# Side-chain replacements in a minibinder against a DUF302 domain-containing protein

The binder covered a largely polar, acidic surface on a DUF302 domain-containing protein from Pasteurellaceae, made up of helical segments, their adjoining loops and a few strand residues. All structures and outcomes described here were predicted by computation, and none was measured.

Target sequence: MTFRKTLGLLAAMLPALSQAELADNGLLTVTSRYDAPETVQRIEQAVTDKGMTVFGIIDHQKAAQENELTMPAATVILFGNPKAGTPIMLASPTMALDLPLKALIWEDQQGTVFVSLNKAAFLGQRHGVAQDIVRKLAGAETLIPNAVK

Starting binder sequence: SLDPNSPENWPGLTDSERRRFQWYSEQYDGLGAVQKRLAAKLRAILAAGDGSPEAQAEFLRLLRRYLEARRFRARTGRRFKRLRAEVEARLAAQ

Backbone model:
């Protein structure tokens, strides 16, 4: 009797709090003014100009084609600097799942090109690393958007 | 005179323009290979003559993939032509 009324009241309150808490998926996403191949090139150049290393490129669209599937462009650039990343992974070994940093260049169904990357603040929260430590990764959140605007 | 079928070889290209032409050409050819392989599989299903619901479902599944590859290939071709026109205009303005 009172349990059912209490449960209904709590359910009515949950949607507002849940929406606010679920809004942050940890991604910074920006629109690129350039097509997919030029966006990839500009990010590679920006990263290397800042003295970082490109560790690899994953071309999901090509992999799909090799398996007789089709998708819009989706390219992952793995980049970073071990001098910055190693202390962070020593603070939390699970950071090695999310390092090196990644930039995803992707195209929607309309042909608009976007770039997405993990926010340093989110990675710190996910892996229990202090924010002043992961802030060393936050430069990418200025560098990457500036390369494609 | 510029060869419209091989713009990646045009004199005066920037490195970016050459790489973009190469990227679109590789995509176009890759999607063509996908269409070719799927067409061969579709023809094999027809030749087997198996009217079972399983064979029909497989045929429709592969047909959807074939049509999607064809759609993307056509779009890639249009993007290549658009890039070619943009680069040709830039070279003519120099």
């Amino acid at each position: 009797m009172t349990f059912r009324k209490t449960l209904g009241l709590l359910a009515a309150m949950l949607p507002a709090l849940s929406q606010a808490e679920l809004a942050d998926n940890g991604l910074l996403t920006v629109t690129s003014r350039y097509d997919a191949p030029e966006t990839v090139q500009r990010i590679e150049q920006a990263v290397t100009d800042k003295g970082m290393t490109v560790f690899g490129i994953i071309d999901h669209q090509k992999a799909a084609q090799e398996n007789e599937l089709t998708m819009p462009a989706a390219t992952v650039i793995l980049f970073g600097n071990p001098k910055a990343g190693t202390p962070i992974m020593l603070a939390s070994p699970t950071m090695a799942l999310d390092l090196p940093l990644k930039a995803l260049i992707w195209e929607d169904q309309q042909g608009t090109v976007f770039v997405s990357l993990n926010k340093a603040a989110f990675l710190g929260q996910r892996h229990g690393v202090a924010q002043d430590i992961v802030r060393k990764l936050a430069g990418a959140e200025t560098l990457i958007p500036n390369a494609v605007k | 005179s510029l060869d419209p079928n091989s713009p990646e070889n045009w004199p005066g290209l920037t490195d970016s323009e050459r790489r973009r032409f190469q990227w679109y050409s590789e995509q176009y050819d890759g999607l063509g290979a996908v269409q070719k392989r799927l067409a061969a599989k579709l023809r094999a299903i027809l030749a087997a003559g198996d009217g079972s619901p399983e064979a029909q479902a497989e045929f429709l599944r592969l047909l959807r993939r074939y049509l999607e590859a064809r759609r993307f290939r056509a779009r890639t071709g249009r993007r290549f032509k658009r890039l070619r026109a943009e680069v040709e205009a830039r070279l003519a303005a120099q």

The 94-residue minibinder met this surface with two helices. Helix 1 ran from target D35, P37, E38 and Q41 towards target Q61, Q65 and E68. Helix 2 lay across the target loop from L69 to P72 and reached target E107. Each trial made replacements in the incumbent, the best binder design up to that point, and was compared with it.

## Trial 1: K41->Y and R79->Q

The predicted effect of K41->Y with R79->Q was negative. Binder K41 had formed a salt bridge with target E68, and binder R79 with target E107, whereas the neutral replacements only grazed these glutamates. Lost charge pairing was a likely cause, although its cost could not be divided between the positions.

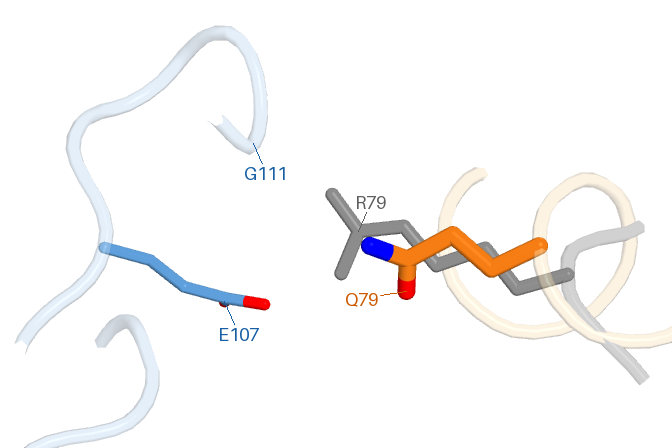
R79->Q near target E107 and G111, with the old side chain in gray, the new one in orange and target residues in blue. Here and below, any dashes link polar atoms that lie close in one sampled model; the text follows the consensus of the predictions, so the two can differ.

## Trial 2: S16->T and R19->Y

With S16->T and R19->Y, early in helix 1, the design scored above the incumbent. Threonine kept the serine's hydrogen bond to target Q41 and added contact with target E38. Tyrosine lay against target Q41, as the arginine had, and also covered target P37. Nearby, binder W23 exchanged target A36 and A73 for V40.

Aromatic rings stack well on proline, and threonine offers an extra methyl group, so either replacement may have improved the fit. Both were carried forward.

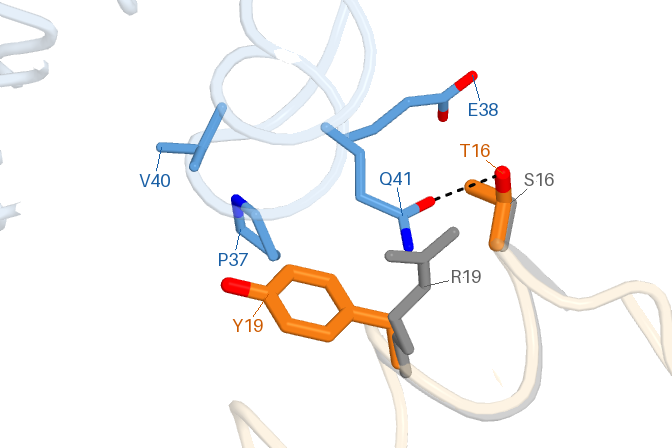
S16->T and R19->Y beside target P37, E38, V40 and Q41.

## Trial 3: L31->T and A69->K

Combining L31->T and A69->K had a strongly negative predicted effect. Binder L31, in helix 1, had rested on target Q65, while binder A69, in helix 2, had just reached target T70. The variant could not be placed reliably on the target, so its contacts offered no explanation.

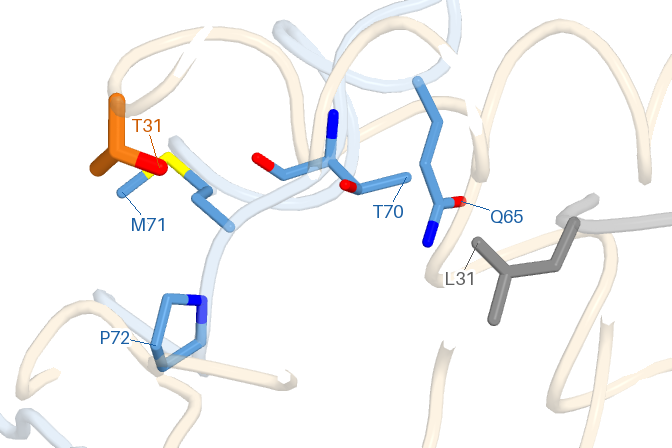
L31->T superimposed on the earlier design's pose, near target Q65, T70, M71 and P72.

## Trial 4: L31->M and E68->K

The binder replacements L31->M and E68->K scored about level with the incumbent and were not kept. Methionine only brushed target Q61 and Q65, loosening the leucine's contact with the latter. Lysine settled against target T70 and hydrogen-bonded to its backbone, where the glutamate had made scant contact. Binder W23 also returned from target V40 to A36 and A73. These gains and losses may have cancelled.

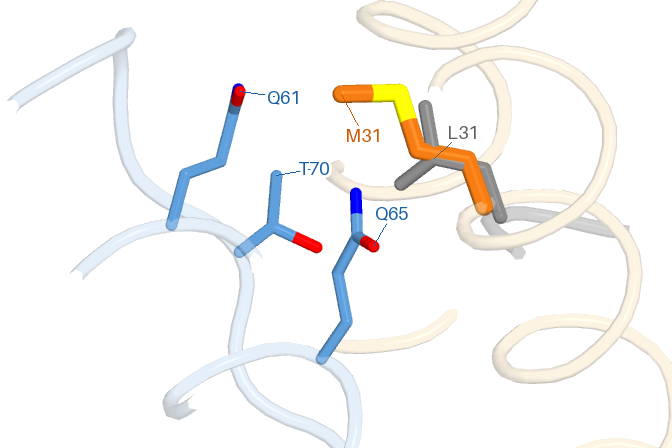
L31->M with target Q61, Q65 and T70.

## Trial 5: Q27->V and L31->Y

For Q27->V with L31->Y, both in helix 1, the predicted effect was positive. In the incumbent, binder Q27 had hydrogen-bonded to target Q65, and valine maintained a bond through its own backbone. Tyrosine retained the leucine's contact with target Q65, extended to target T70 and hydrogen-bonded to the backbone of target M71. Binder E68 also closed against target T70.

A long, hydroxyl-tipped ring plausibly suited the span between the target's helix and loop, though this trial did not isolate it. Both replacements joined the incumbent.

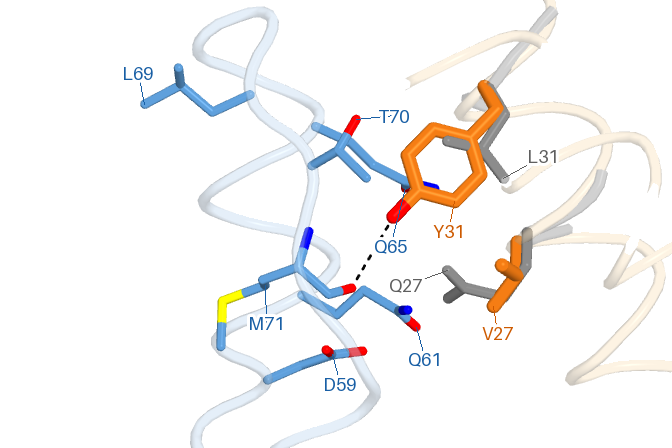
Q27->V and L31->Y among target Q61, Q65, T70 and M71.

## Trial 6: L38->I and R65->P

The design bearing L38->I and R65->P scored below the incumbent. Isoleucine largely withdrew from target E68, against which the leucine had sat. Proline gave up the arginine's contact with target L69, and binder F72 lost target T70. Because proline lacks the amide hydrogen used in helical bonding, distortion of helix 2 may have compounded the poorer packing.

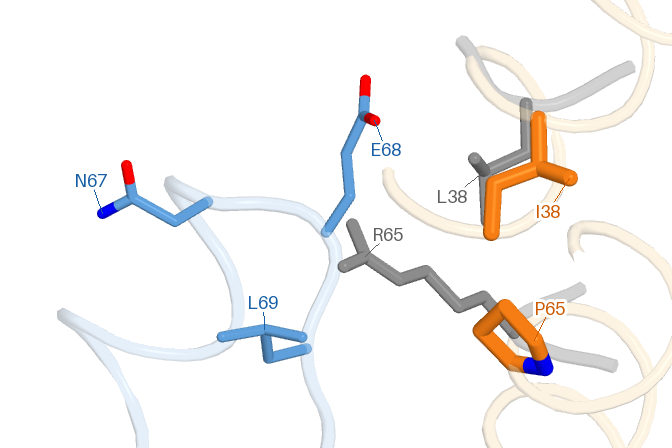
L38->I and R65->P opposite target N67, E68 and L69.

## Trial 7: Y24->R and F72->I

Y24->R and F72->I together scored far below the incumbent. Binder Y24 had hydrogen-bonded to target D35 and covered D35 and P37; arginine offered only a salt bridge to D35. Binder F72 had spanned target T70, M71 and P72, of which isoleucine kept only T70. Although binder Y31 gained target Q61, binder R20 lost target E38 and binder R75 lost its bridge to target E107. The broad aromatic faces probably supplied packing that the replacements could not.

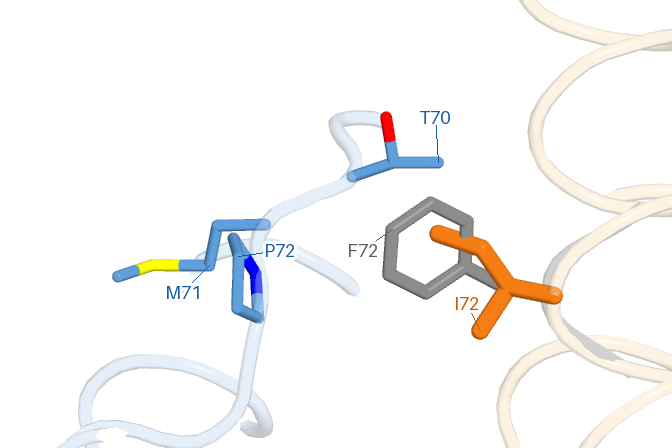
F72->I against target T70, M71 and P72.

## Trial 8: Y24->T and F72->I

Pairing Y24->T with F72->I had a large negative predicted effect. Threonine made no lasting contact with the target, and isoleucine again reached only target T70. As before, binder Y31 gained target Q61 and binder R75 lost its bridge to target E107. The shared isoleucine was a natural suspect, but both trials also removed binder Y24, so either loss could have dominated.

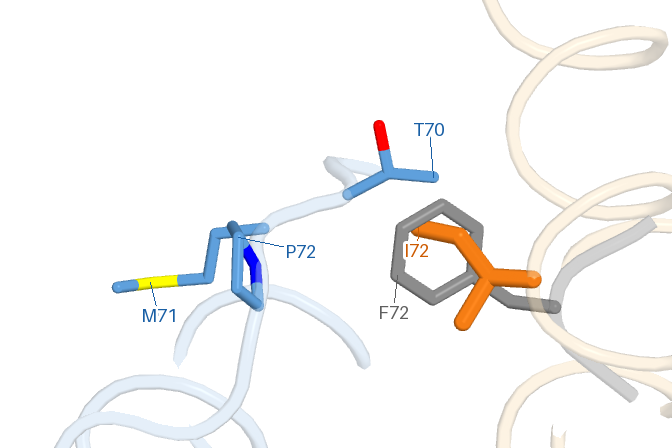
F72->I at the target loop residues T70, M71 and P72.

## Trial 9: W23->Y and V27->R

The predicted effect of W23->Y and V27->R was roughly neutral, leaving the incumbent in place. Tyrosine kept the tryptophan's contact with target P37 but traded target V40 for a hydrogen bond to target Q61. Arginine preserved the backbone bond to target Q65, bridged to target D59 and bonded to target Q61. Binder Y31, however, lost its bond to target M71. That loss, and the cost of stripping water from polar groups, may have offset the additions.

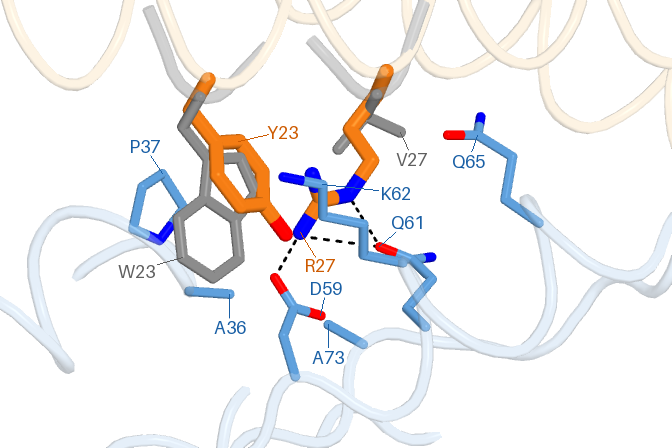
W23->Y and V27->R near target P37, D59, Q61 and Q65.

## Trial 10: W23->T and R37->N

With W23->T and R37->N, the design scored far below the incumbent. Threonine still met target P37 but no longer target V40. Asparagine hardly reached target E68, with which the arginine had packed and paired its charge. Shorter side chains probably weakened both ends of the helix 1 interface.

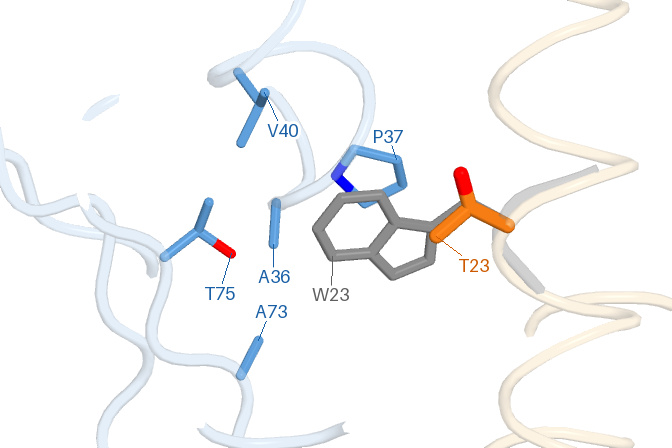
W23->T with target A36, P37, V40 and A73.

## Trial 11: V27->Q and R79->N

V27->Q with R79->N had a negative predicted effect. The restored glutamine bonded to target Q61, in place of the valine's backbone bond to target Q65, while asparagine lost the arginine's salt bridge to target E107. Together with trial 1, this suggested that binder R79 mattered, although it was never replaced alone.

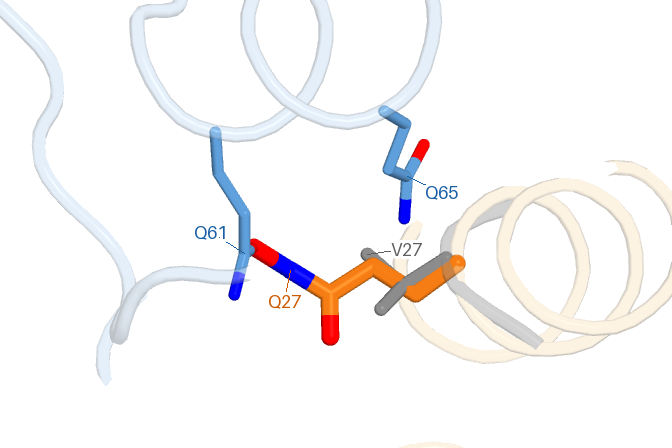
V27->Q beside target Q61 and Q65.

## Trial 12: L13->V and L60->R

L13->V and L60->R scored on a par with the incumbent and were not retained. Neither binder position, in a loop and in helix 2 respectively, engaged the target steadily before or after replacement, which probably explained the indifference.

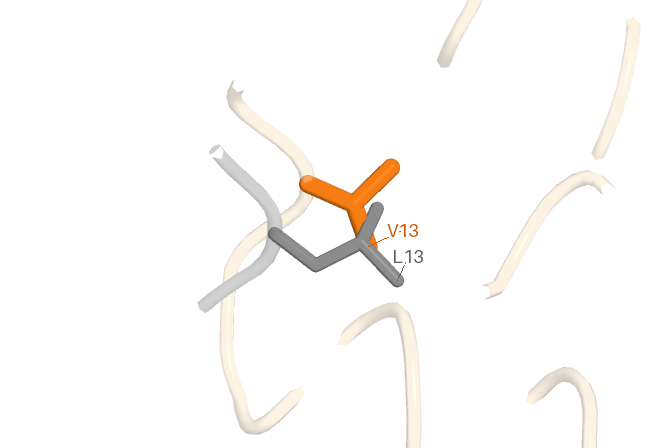
L13->V, with no target residue near enough to be drawn.

## Trial 13: R20->K and R75->N

Introducing R20->K and R75->N had little predicted effect, and the incumbent stood. Lysine reproduced the arginine's salt bridges to target D35 and E38 and its contact with target P37, though binder Y24 no longer rested against target D35. Asparagine forfeited the bridge from binder R75 to target E107. That bridge appeared dispensable, perhaps because binder R79 served the same glutamate.

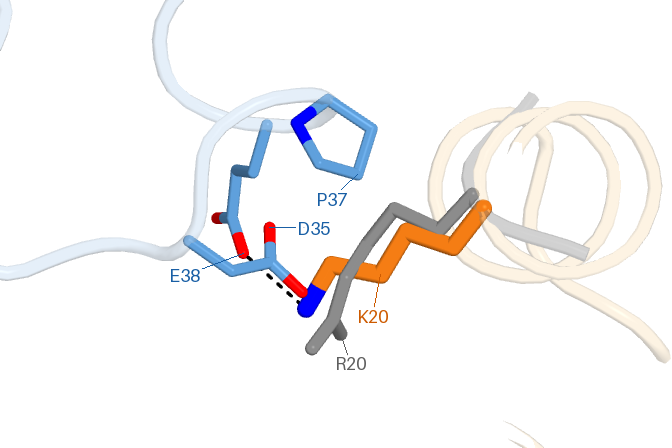
R20->K facing target D35, P37 and E38.

## Trial 14: R65->E and A69->Q

The helix 2 replacements R65->E and A69->Q scored below the incumbent. Glutamate kept the arginine's contact with target L69, added target E68 and bonded to the backbone of target T70. Glutamine lay closer to target T70 than alanine had, and bonded to the backbone of target L69. These added contacts did not explain the decline; repulsion between the new glutamate and target E68 was one possibility.

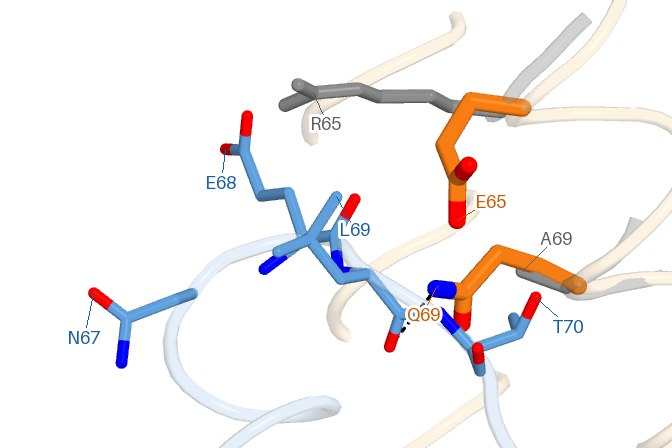
R65->E and A69->Q along target N67, E68, L69 and T70.

## Trial 15: T16->P and R65->K

For T16->P with R65->K, the predicted effect was negative. Proline lost the threonine's hydrogen bond to target Q41 and its contact with target E38, against which binder R20 also stopped packing. Lysine left target L69 for target E68 and bonded to its backbone. Since charge was conserved, altered packing or the missing hydroxyl seemed likelier causes.

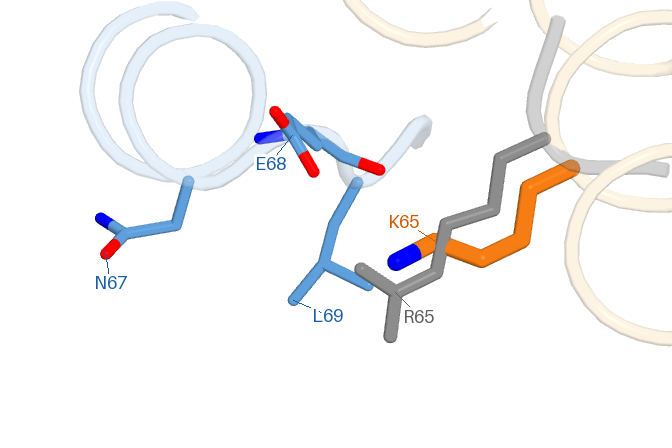
R65->K near target N67, E68 and L69.

## Trial 16: E26->P and F72->Y

E26->P combined with F72->Y scored far below the incumbent. Binder position 26 only skimmed target Q65 in either form. Tyrosine kept target M71 and P72 and bonded to target Q109, whose backbone binder R75 also reached, but both the ring and binder E68 lost target T70. A proline within helix 1 could have disturbed the binder's shape despite its marginal contact.

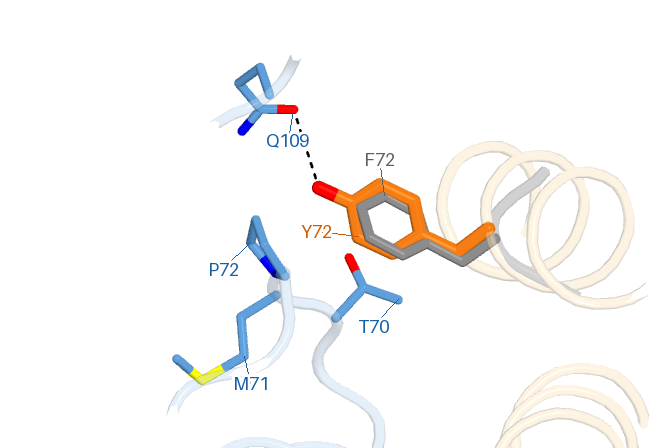
F72->Y with target T70, M71, P72 and Q109.

## Trial 17: R65->L and F72->Y

The predicted effect of R65->L with F72->Y was negligible, and neither was adopted. Leucine preserved the arginine's contact with target L69, and tyrosine covered target T70, M71 and P72 as phenylalanine had. Binder Y31 gained target Q61, and binder E68 hydrogen-bonded to target T70. The apparent tolerance of tyrosine here pointed to proline as the main liability in trial 16.

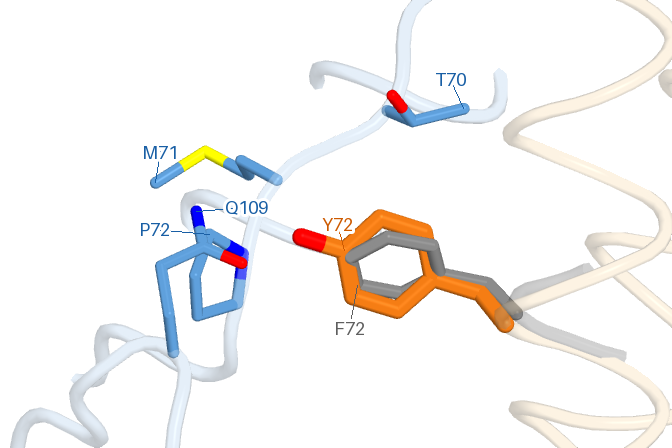
F72->Y alongside target T70, M71, P72 and Q109.

## The design carrying S16->T, R19->Y, Q27->V and L31->Y

The best design arose in trial 5 and included the replacements from trial 2. It scored far above the starting binder, and its interface was predicted with confidence.

Final binder sequence: SLDPNSPENWPGLTDTERYRFQWYSEVYDGYGAVQKRLAAKLRAILAAGDGSPEAQAEFLRLLRRYLEARRFRARTGRRFKRLRAEVEARLAAQ

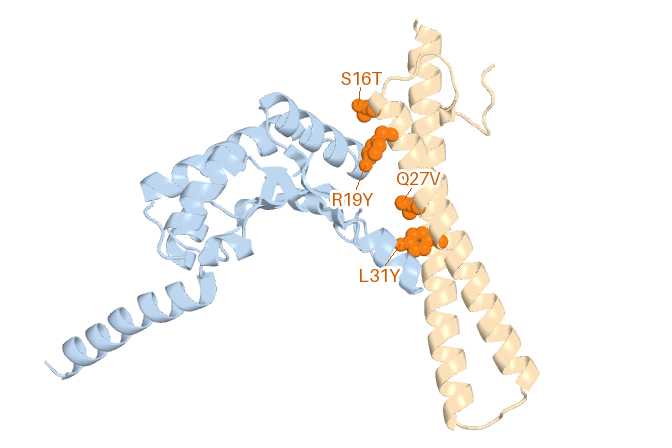
The whole final complex, with the target in pale blue, the binder in pale orange and the side chains that differ from the start as orange spheres.

Because replacements came in pairs, individual roles remained inferences. The predictions favored aromatic side chains at binder positions 19, 23 and 24 around target P37, supported by threonine at binder position 16 for target Q41. Along the target stretch from Q65 to P72, they favored binder V27 with Y31, and phenylalanine or tyrosine at binder position 72. They also favored positive charges opposite the target's acids: arginine or lysine at binder position 20 for target D35 and E38, binder R37 and K41 for target E68, and binder R79 for target E107. Binder position 65 fared best with arginine or leucine against target L69.

The changes to avoid, on these predictions, were non-aromatic replacements of the interface rings, prolines in the helices, an acid beside target E68, and removal of the salt-bridging charges, with binder R75 the apparent exception. Extra hydrogen bonds did not by themselves ensure a better design.